# Editing a nanobody against a Cellvibrio LysM protein

The target is peptidoglycan-binding LysM from Cellvibrio sp. PSBB006.

Target sequence: MIQFSIKPRLCVLAAKEEVCRDELEVTWAAEEARSLCLYQSGESMPLRCWENQTQGAYQFNITASTSVDFHLREEEGTQALGSEVFEVVYDQKKFRKQRRNPWSFF

Starting nanobody, numbered sequentially: QVQLVESGGGSVQAGGSLRLSCAASGNIFFIGWMGWFRQGPGKEREGVASIRRRKGTTYYTDSVKGRFTISQDNAKNTIYLQMNSLKPEDTAMYFCAGTPPAVDYNQNPSYWAYWGRGTQVTVSS

Predicted structure:
């Protein structure tokens, strides 16, 4: 069993912004030593690999205009062992943080 | 101390081929990964192809996969990049790079310790 996470997981683009720029931290942990590589999904070249570790962490800069998936594979394998998404959202209407109580109209 | 020297760059028409070479010298036992990076006009340096010296594991960036082949000749301490079906967007300065042994692979150029001076590849339409 592999625990795999990224942070931050979300970027909200304002009307004038075209891309998200952030520093992501990827972390993973396993019960036994593993040799794993981190991939951005759809890319053939891994971002980074770890050899014979029970955990790993990697910080890197991202520039994205759409959501980006990341996954782990065994160093010599082809199957994804865990997957996480850095989500990019354009529409502030989906976020209800700023919404006021409708009663206030009266 | 490790020195890397590239050769084989030049100008070619689109659809053509070139073969780059990178000869390593000095304390060659201090090399784990070797690879090729490139930097085009106004672009950041990017990984192209990498090879693990001992195991032979290779990685390619998507834009060159199927067209470029990295290989090694350990008797000569040399890696090669066979570049076929070249496109104008392959125009760049190509750099050979290497890492110390026991260093985990990292795509970021800043984690690579040894660098050549580069060889120019120009692909015309």

All structures and binding outcomes here are computed predictions, not measurements.

## Trial 1: R52P and Y59D

Problem: Do R52P and Y59D improve affinity for the target?

Solution: No, predicted affinity drops sharply. In the baseline's CDR2, Arg52 forms a salt bridge with target Glu75, while Tyr59 rests against target Met45 and Pro46. The variant cannot be placed reliably, so its contacts are unknown.

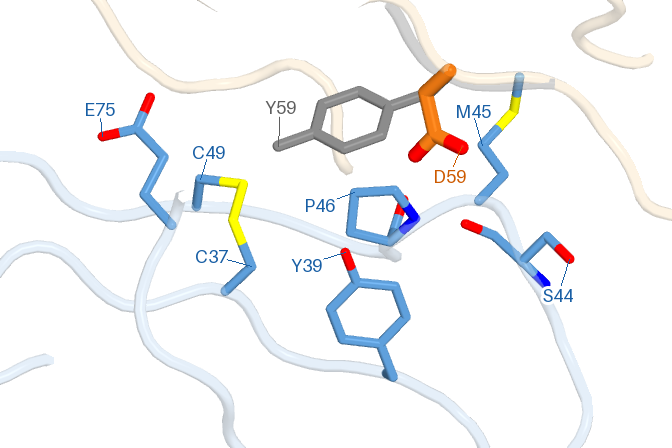
Y59D overlaid on the baseline pose near target Met45 and Pro46, with the old side chain gray, the new one orange and target residues blue. These views use one predicted model apiece and draw its polar contacts as dashes; the text counts only contacts that most of the models share.

## Trial 2: R52K and Y59R

Problem: Do R52K and Y59R give better affinity than the baseline has?

Solution: No, far poorer predicted affinity, with no dependable binding arrangement. Keeping a positive charge at binder position 52 is evidently not enough when the ring at 59 also goes.

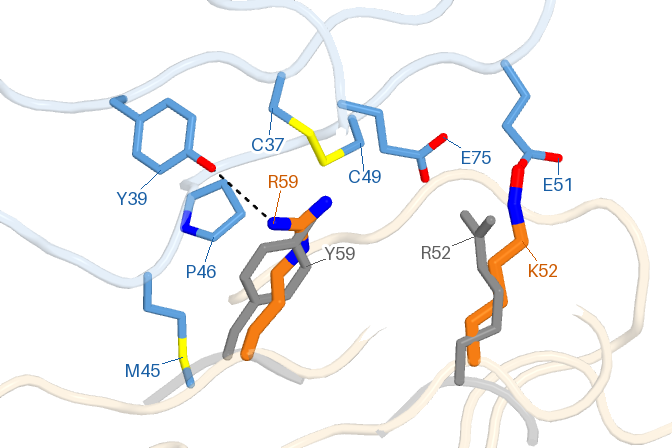
R52K and Y59R near target Met45, Pro46, Glu51 and Glu75.

## Trial 3: F29S and T99L

Problem: Does binding get worse or better with F29S and T99L?

Solution: Better, the prediction says, and both edits enter the baseline. Neither position 29 in CDR1 nor 99 in CDR3 steadily touches the target, before or after. Binder Asp104 even loses its salt bridge to target Arg48 and its contact with Cys49, so the contacts do not explain the gain.

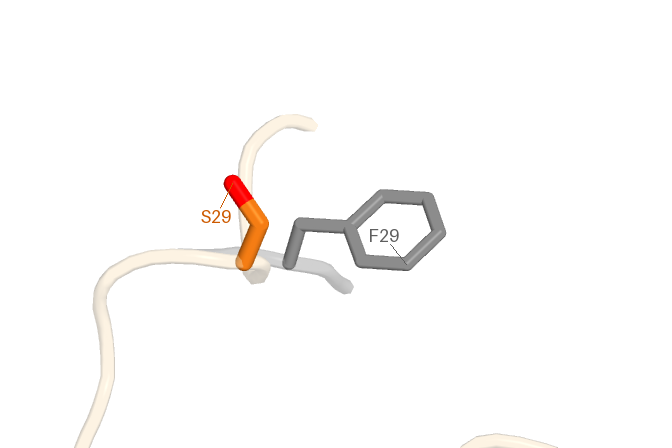
F29S, with no target residue close enough to show.

## Trial 4: R52Q and Y59H

Problem: Do R52Q and Y59H weaken the interaction?

Solution: Yes, the modelled interaction weakens greatly. In this baseline, Arg52 pairs with target Glu51 and Glu75, which neutral Gln52 only grazes. Binder His59 still meets target Met45 and Pro46 but lacks tyrosine's contact with Cys49. Either loss could contribute.

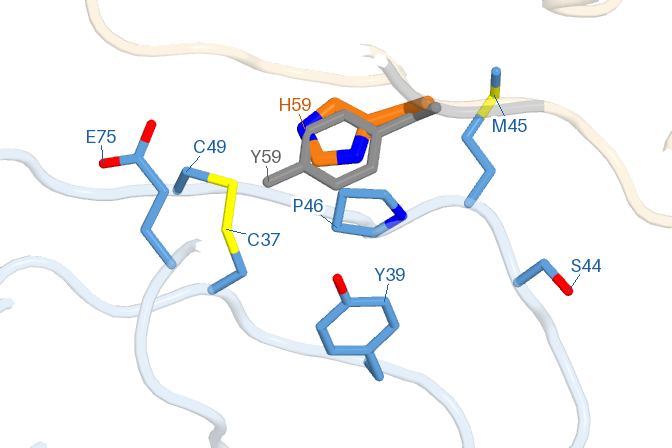
Y59H beside target Met45, Pro46 and Cys49.

## Trial 5: T57M

Problem: Is T57M deleterious to binding?

Solution: Yes, it is predicted to be deleterious. CDR2's Thr57 hydrogen-bonds to target Glu76, whereas methionine merely lies against Glu75 and Glu76. A greasy side chain probably suits these acids poorly. Binder Tyr59 and Gln107 also lose hold of target Met45, though CDR3 gains other contacts.

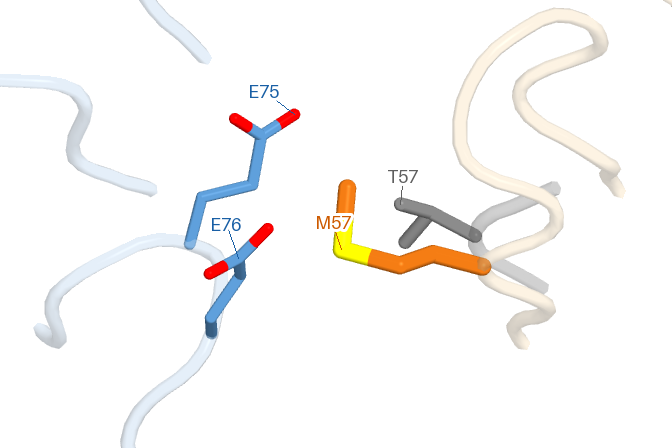
T57M beside target Glu75 and Glu76.

## Trial 6: T57N and Y111W

Problem: Could T57N and Y111W improve affinity?

Solution: No, computed affinity drops. Binder Asn57 preserves the hydrogen bond to target Glu76. In CDR3, Tyr111 brushes target Tyr58, while tryptophan finds no lasting contact. These small differences do not clearly explain the drop.

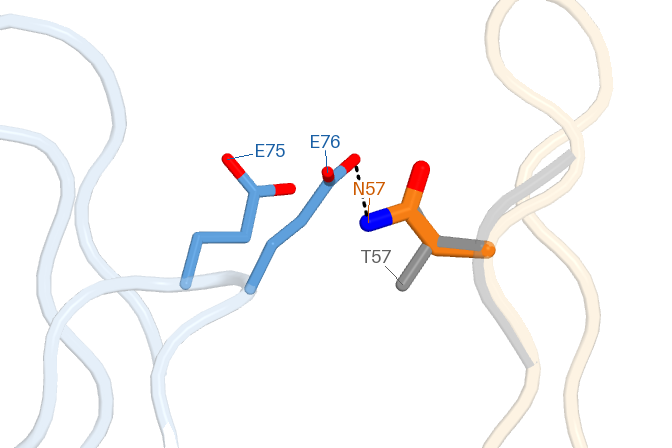
T57N beside target Glu75 and Glu76.

## Trial 7: N108P and Y111R

Problem: Do N108P and Y111R beat the baseline's affinity?

Solution: No, predicted affinity is far poorer. CDR3's Asn108 and Tyr111 only skim target Tyr58, yet the variant has no reliable placement. Proline may distort the loop, or arginine may fit badly.

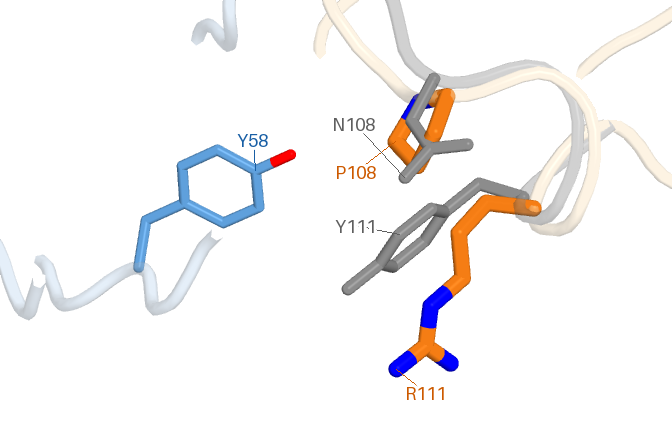
N108P and Y111R overlaid on the baseline pose near target Tyr58.

## Trial 8: R52L

Problem: Is binding worse or better with R52L?

Solution: Worse, according to the prediction. Leucine gives up the salt bridges to target Glu51 and Glu75 and finds no stable partner. New CDR3 contacts with target Arg48 and Cys49 do not compensate, suggesting that positive charge matters at this acidic patch.

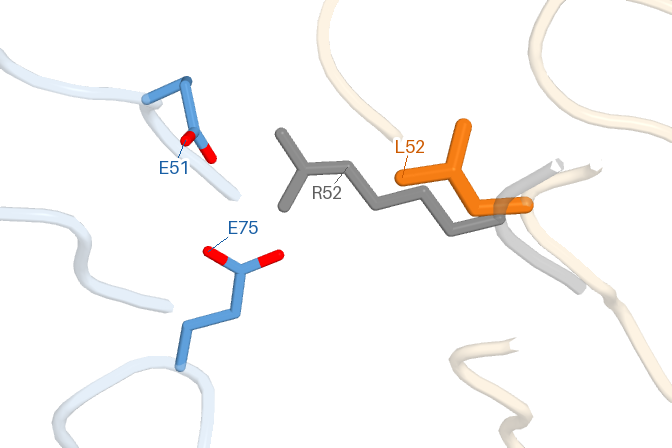
R52L near target Glu51 and Glu75.

## Trial 9: N106S and Y111G

Problem: Do N106S and Y111G weaken the interaction?

Solution: Yes, the predicted interaction weakens. In CDR3, Ser106 retains asparagine's hydrogen bond to target Tyr58 but loses the packing, and Gly111 loses tyrosine's light touch there. Binder Gln107 also drops its hydrogen bond to target Met45. Reduced coverage of the target's ring may be part of the cost.

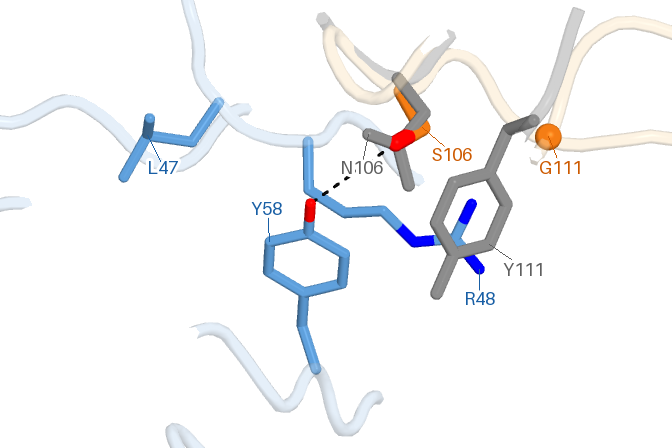
N106S and Y111G near target Arg48 and Tyr58.

## Trial 10: Q107R

Problem: Is Q107R deleterious to binding?

Solution: No, it is predicted to be advantageous and joins the baseline. In CDR3, arginine keeps glutamine's packing against target Met45 and Leu47 and the hydrogen bonds to their backbones. It adds contact with target Pro46 and a salt bridge to Glu43, so its length and charge probably both help. Binder Tyr111 also settles against target Tyr58.

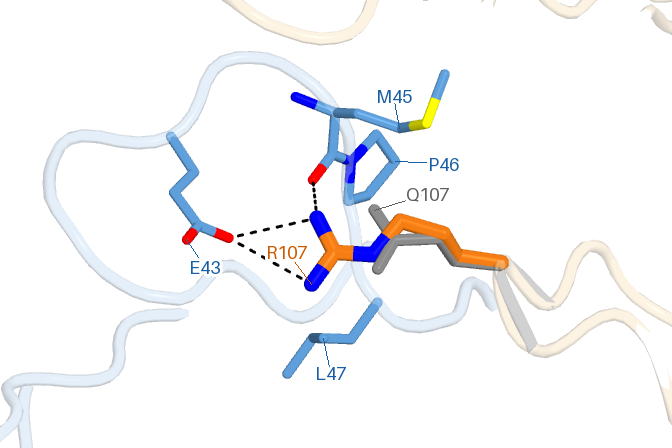
Q107R with target Glu43, Met45, Pro46 and Leu47.

## Trial 11: Y105A and N106H

Problem: Do Y105A and N106H improve affinity?

Solution: No, predicted affinity falls steeply. CDR3's Tyr105 lies against target Pro46 and Cys49, while Asn106 engages target Tyr58. The variant's placement is uncertain. Removing the ring at 105 is a plausible cause, but histidine may share the blame.

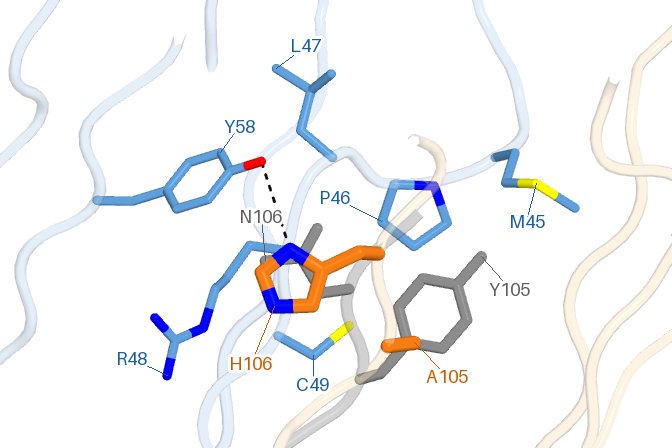
Y105A and N106H near target Pro46, Cys49 and Tyr58.

## Trial 12: Y105F and N106I

Problem: Do Y105F and N106I give better affinity than the baseline has?

Solution: Yes, better predicted affinity, and both are carried forward. Binder Phe105 keeps the packing against target Pro46 and Cys49 and the backbone hydrogen bond to Cys49, and also reaches Met45. Binder Ile106 loses the hydrogen bond to target Tyr58 but nestles against both Tyr58 and Arg48. Broader nonpolar contact probably explains the pair's gain.

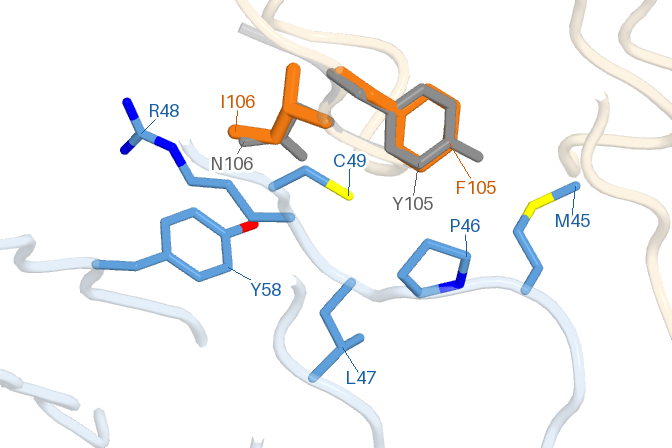
Y105F and N106I with target Met45, Arg48, Cys49 and Tyr58.

## Trial 13: I106V and N108W

Problem: Does binding get worse or better with I106V and N108W?

Solution: It is expected to get worse. The binder's shorter Val106 still touches target Tyr58 but no longer reaches Arg48. Binder Trp108 adds packing and a hydrogen bond to target Tyr58, which asparagine hardly touches. The lost reach may outweigh this, or tryptophan's bulk may carry its own cost.

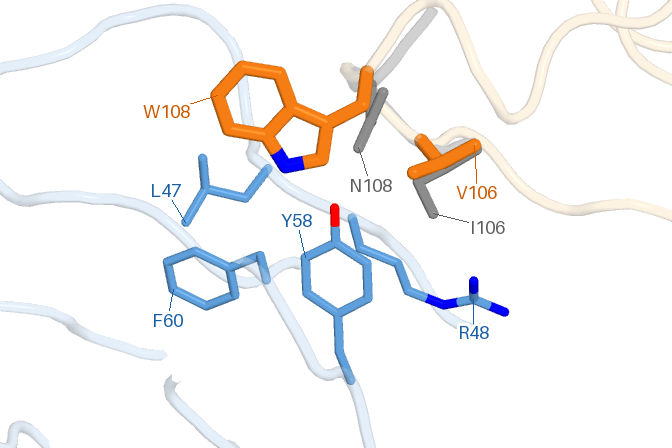
I106V and N108W near target Arg48, Tyr58 and Phe60.

## Trial 14: D104P

Problem: Does D104P weaken the interaction?

Solution: No, the modelled interaction is essentially unaffected, and the baseline keeps Asp104. Proline removes a negative charge beside target Glu51 and still touches that residue, but forfeits a hydrogen bond to its backbone and contact with target Trp50. Relief and loss may cancel.

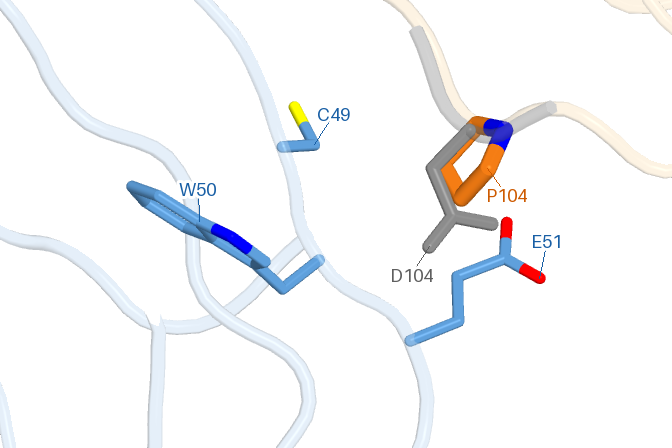
D104P beside target Cys49, Trp50 and Glu51.

## Trial 15: R52N and T57R

Problem: Are R52N and T57R deleterious to binding?

Solution: No, the pair is predicted to be neutral, and the baseline stands. Binder Asn52 loses the salt bridges to target Glu51 and Glu75. Binder Arg57 leans on target Glu75 and replaces threonine's hydrogen bond to Glu76 with a salt bridge, so the relocated charge may compensate.

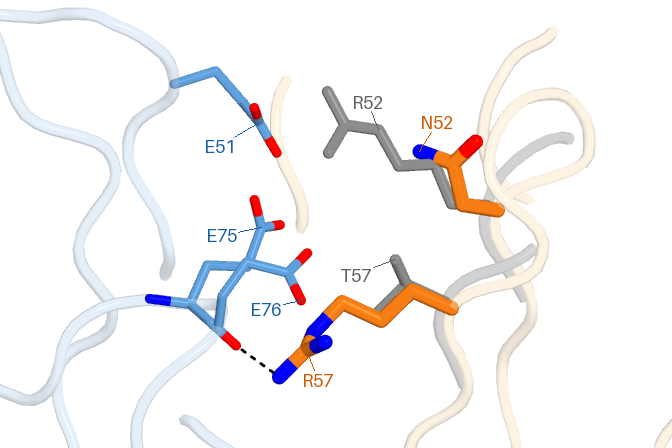
R52N and T57R near target Glu51, Glu75 and Glu76.

## Trial 16: R52K and R107F

Problem: Could R52K and R107F improve affinity?

Solution: No, computed affinity drops. Binder Lys52 maintains the salt bridges to target Glu51 and Glu75. Binder Phe107 stays against target Met45 and Leu47 but loses the Glu43 salt bridge and the hydrogen bonds to the Met45 and Pro46 backbones. That makes R107F the likelier cause, though it is not tested alone.

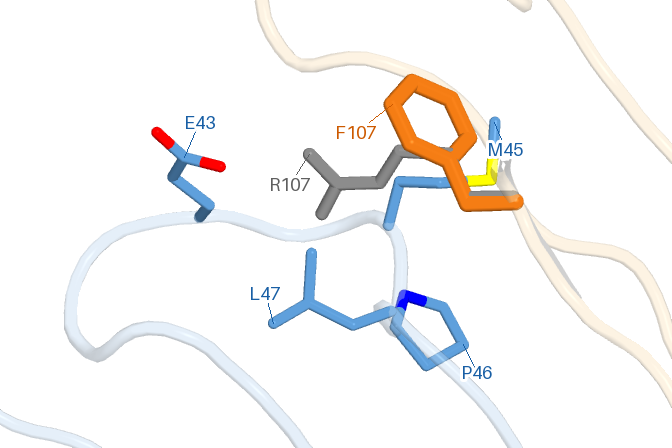
R107F with target Glu43, Met45, Pro46 and Leu47.

## What this target wants from a binder

The best design carries F29S, T99L, Y105F, N106I and Q107R. It is predicted to bind far better than the start, with a confidently modelled interface.

Final sequence: QVQLVESGGGSVQAGGSLRLSCAASGNISFIGWMGWFRQGPGKEREGVASIRRRKGTTYYTDSVKGRFTISQDNAKNTIYLQMNSLKPEDTAMYFCAGLPPAVDFIRNPSYWAYWGRGTQVTVSS

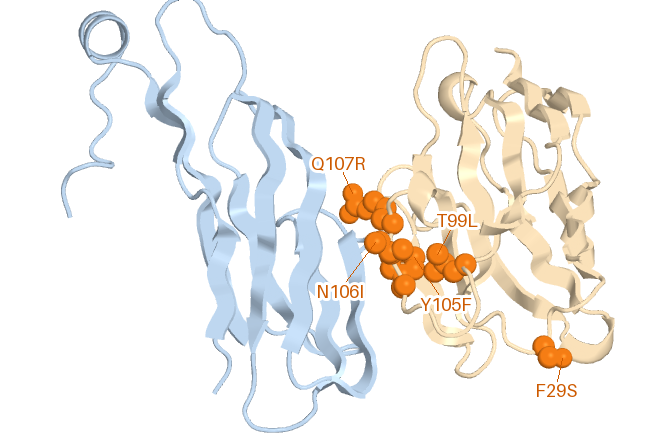
The final complex, with the target pale blue, the binder pale orange and the changed side chains as orange spheres.

In CDR3, the predictions favor backbone pairing with target Leu47 and Cys49, supported by an aromatic ring at binder position 105 and isoleucine at 106, against target Arg48 and Tyr58. At binder position 107 they favor arginine, which reaches target Glu43.

In CDR2, they favor positive charge facing target Glu51, Glu75 and Glu76, supplied by Arg52 with Thr57 as a hydrogen-bonding neighbor. Binder Tyr59 covers target Met45, Pro46 and Cys49, though its contribution is never isolated. Binder Lys55, Asp62 and Lys65 also touch the target but go untested, while Ser29 and Leu99 help as a pair without steady contact.

The predictions argue against removing the binder's charge at 52 without replacing it nearby, and against methionine at 57. Every paired edit that replaces binder Tyr59 or Tyr111, or strips the ring from 105, is also predicted to weaken binding.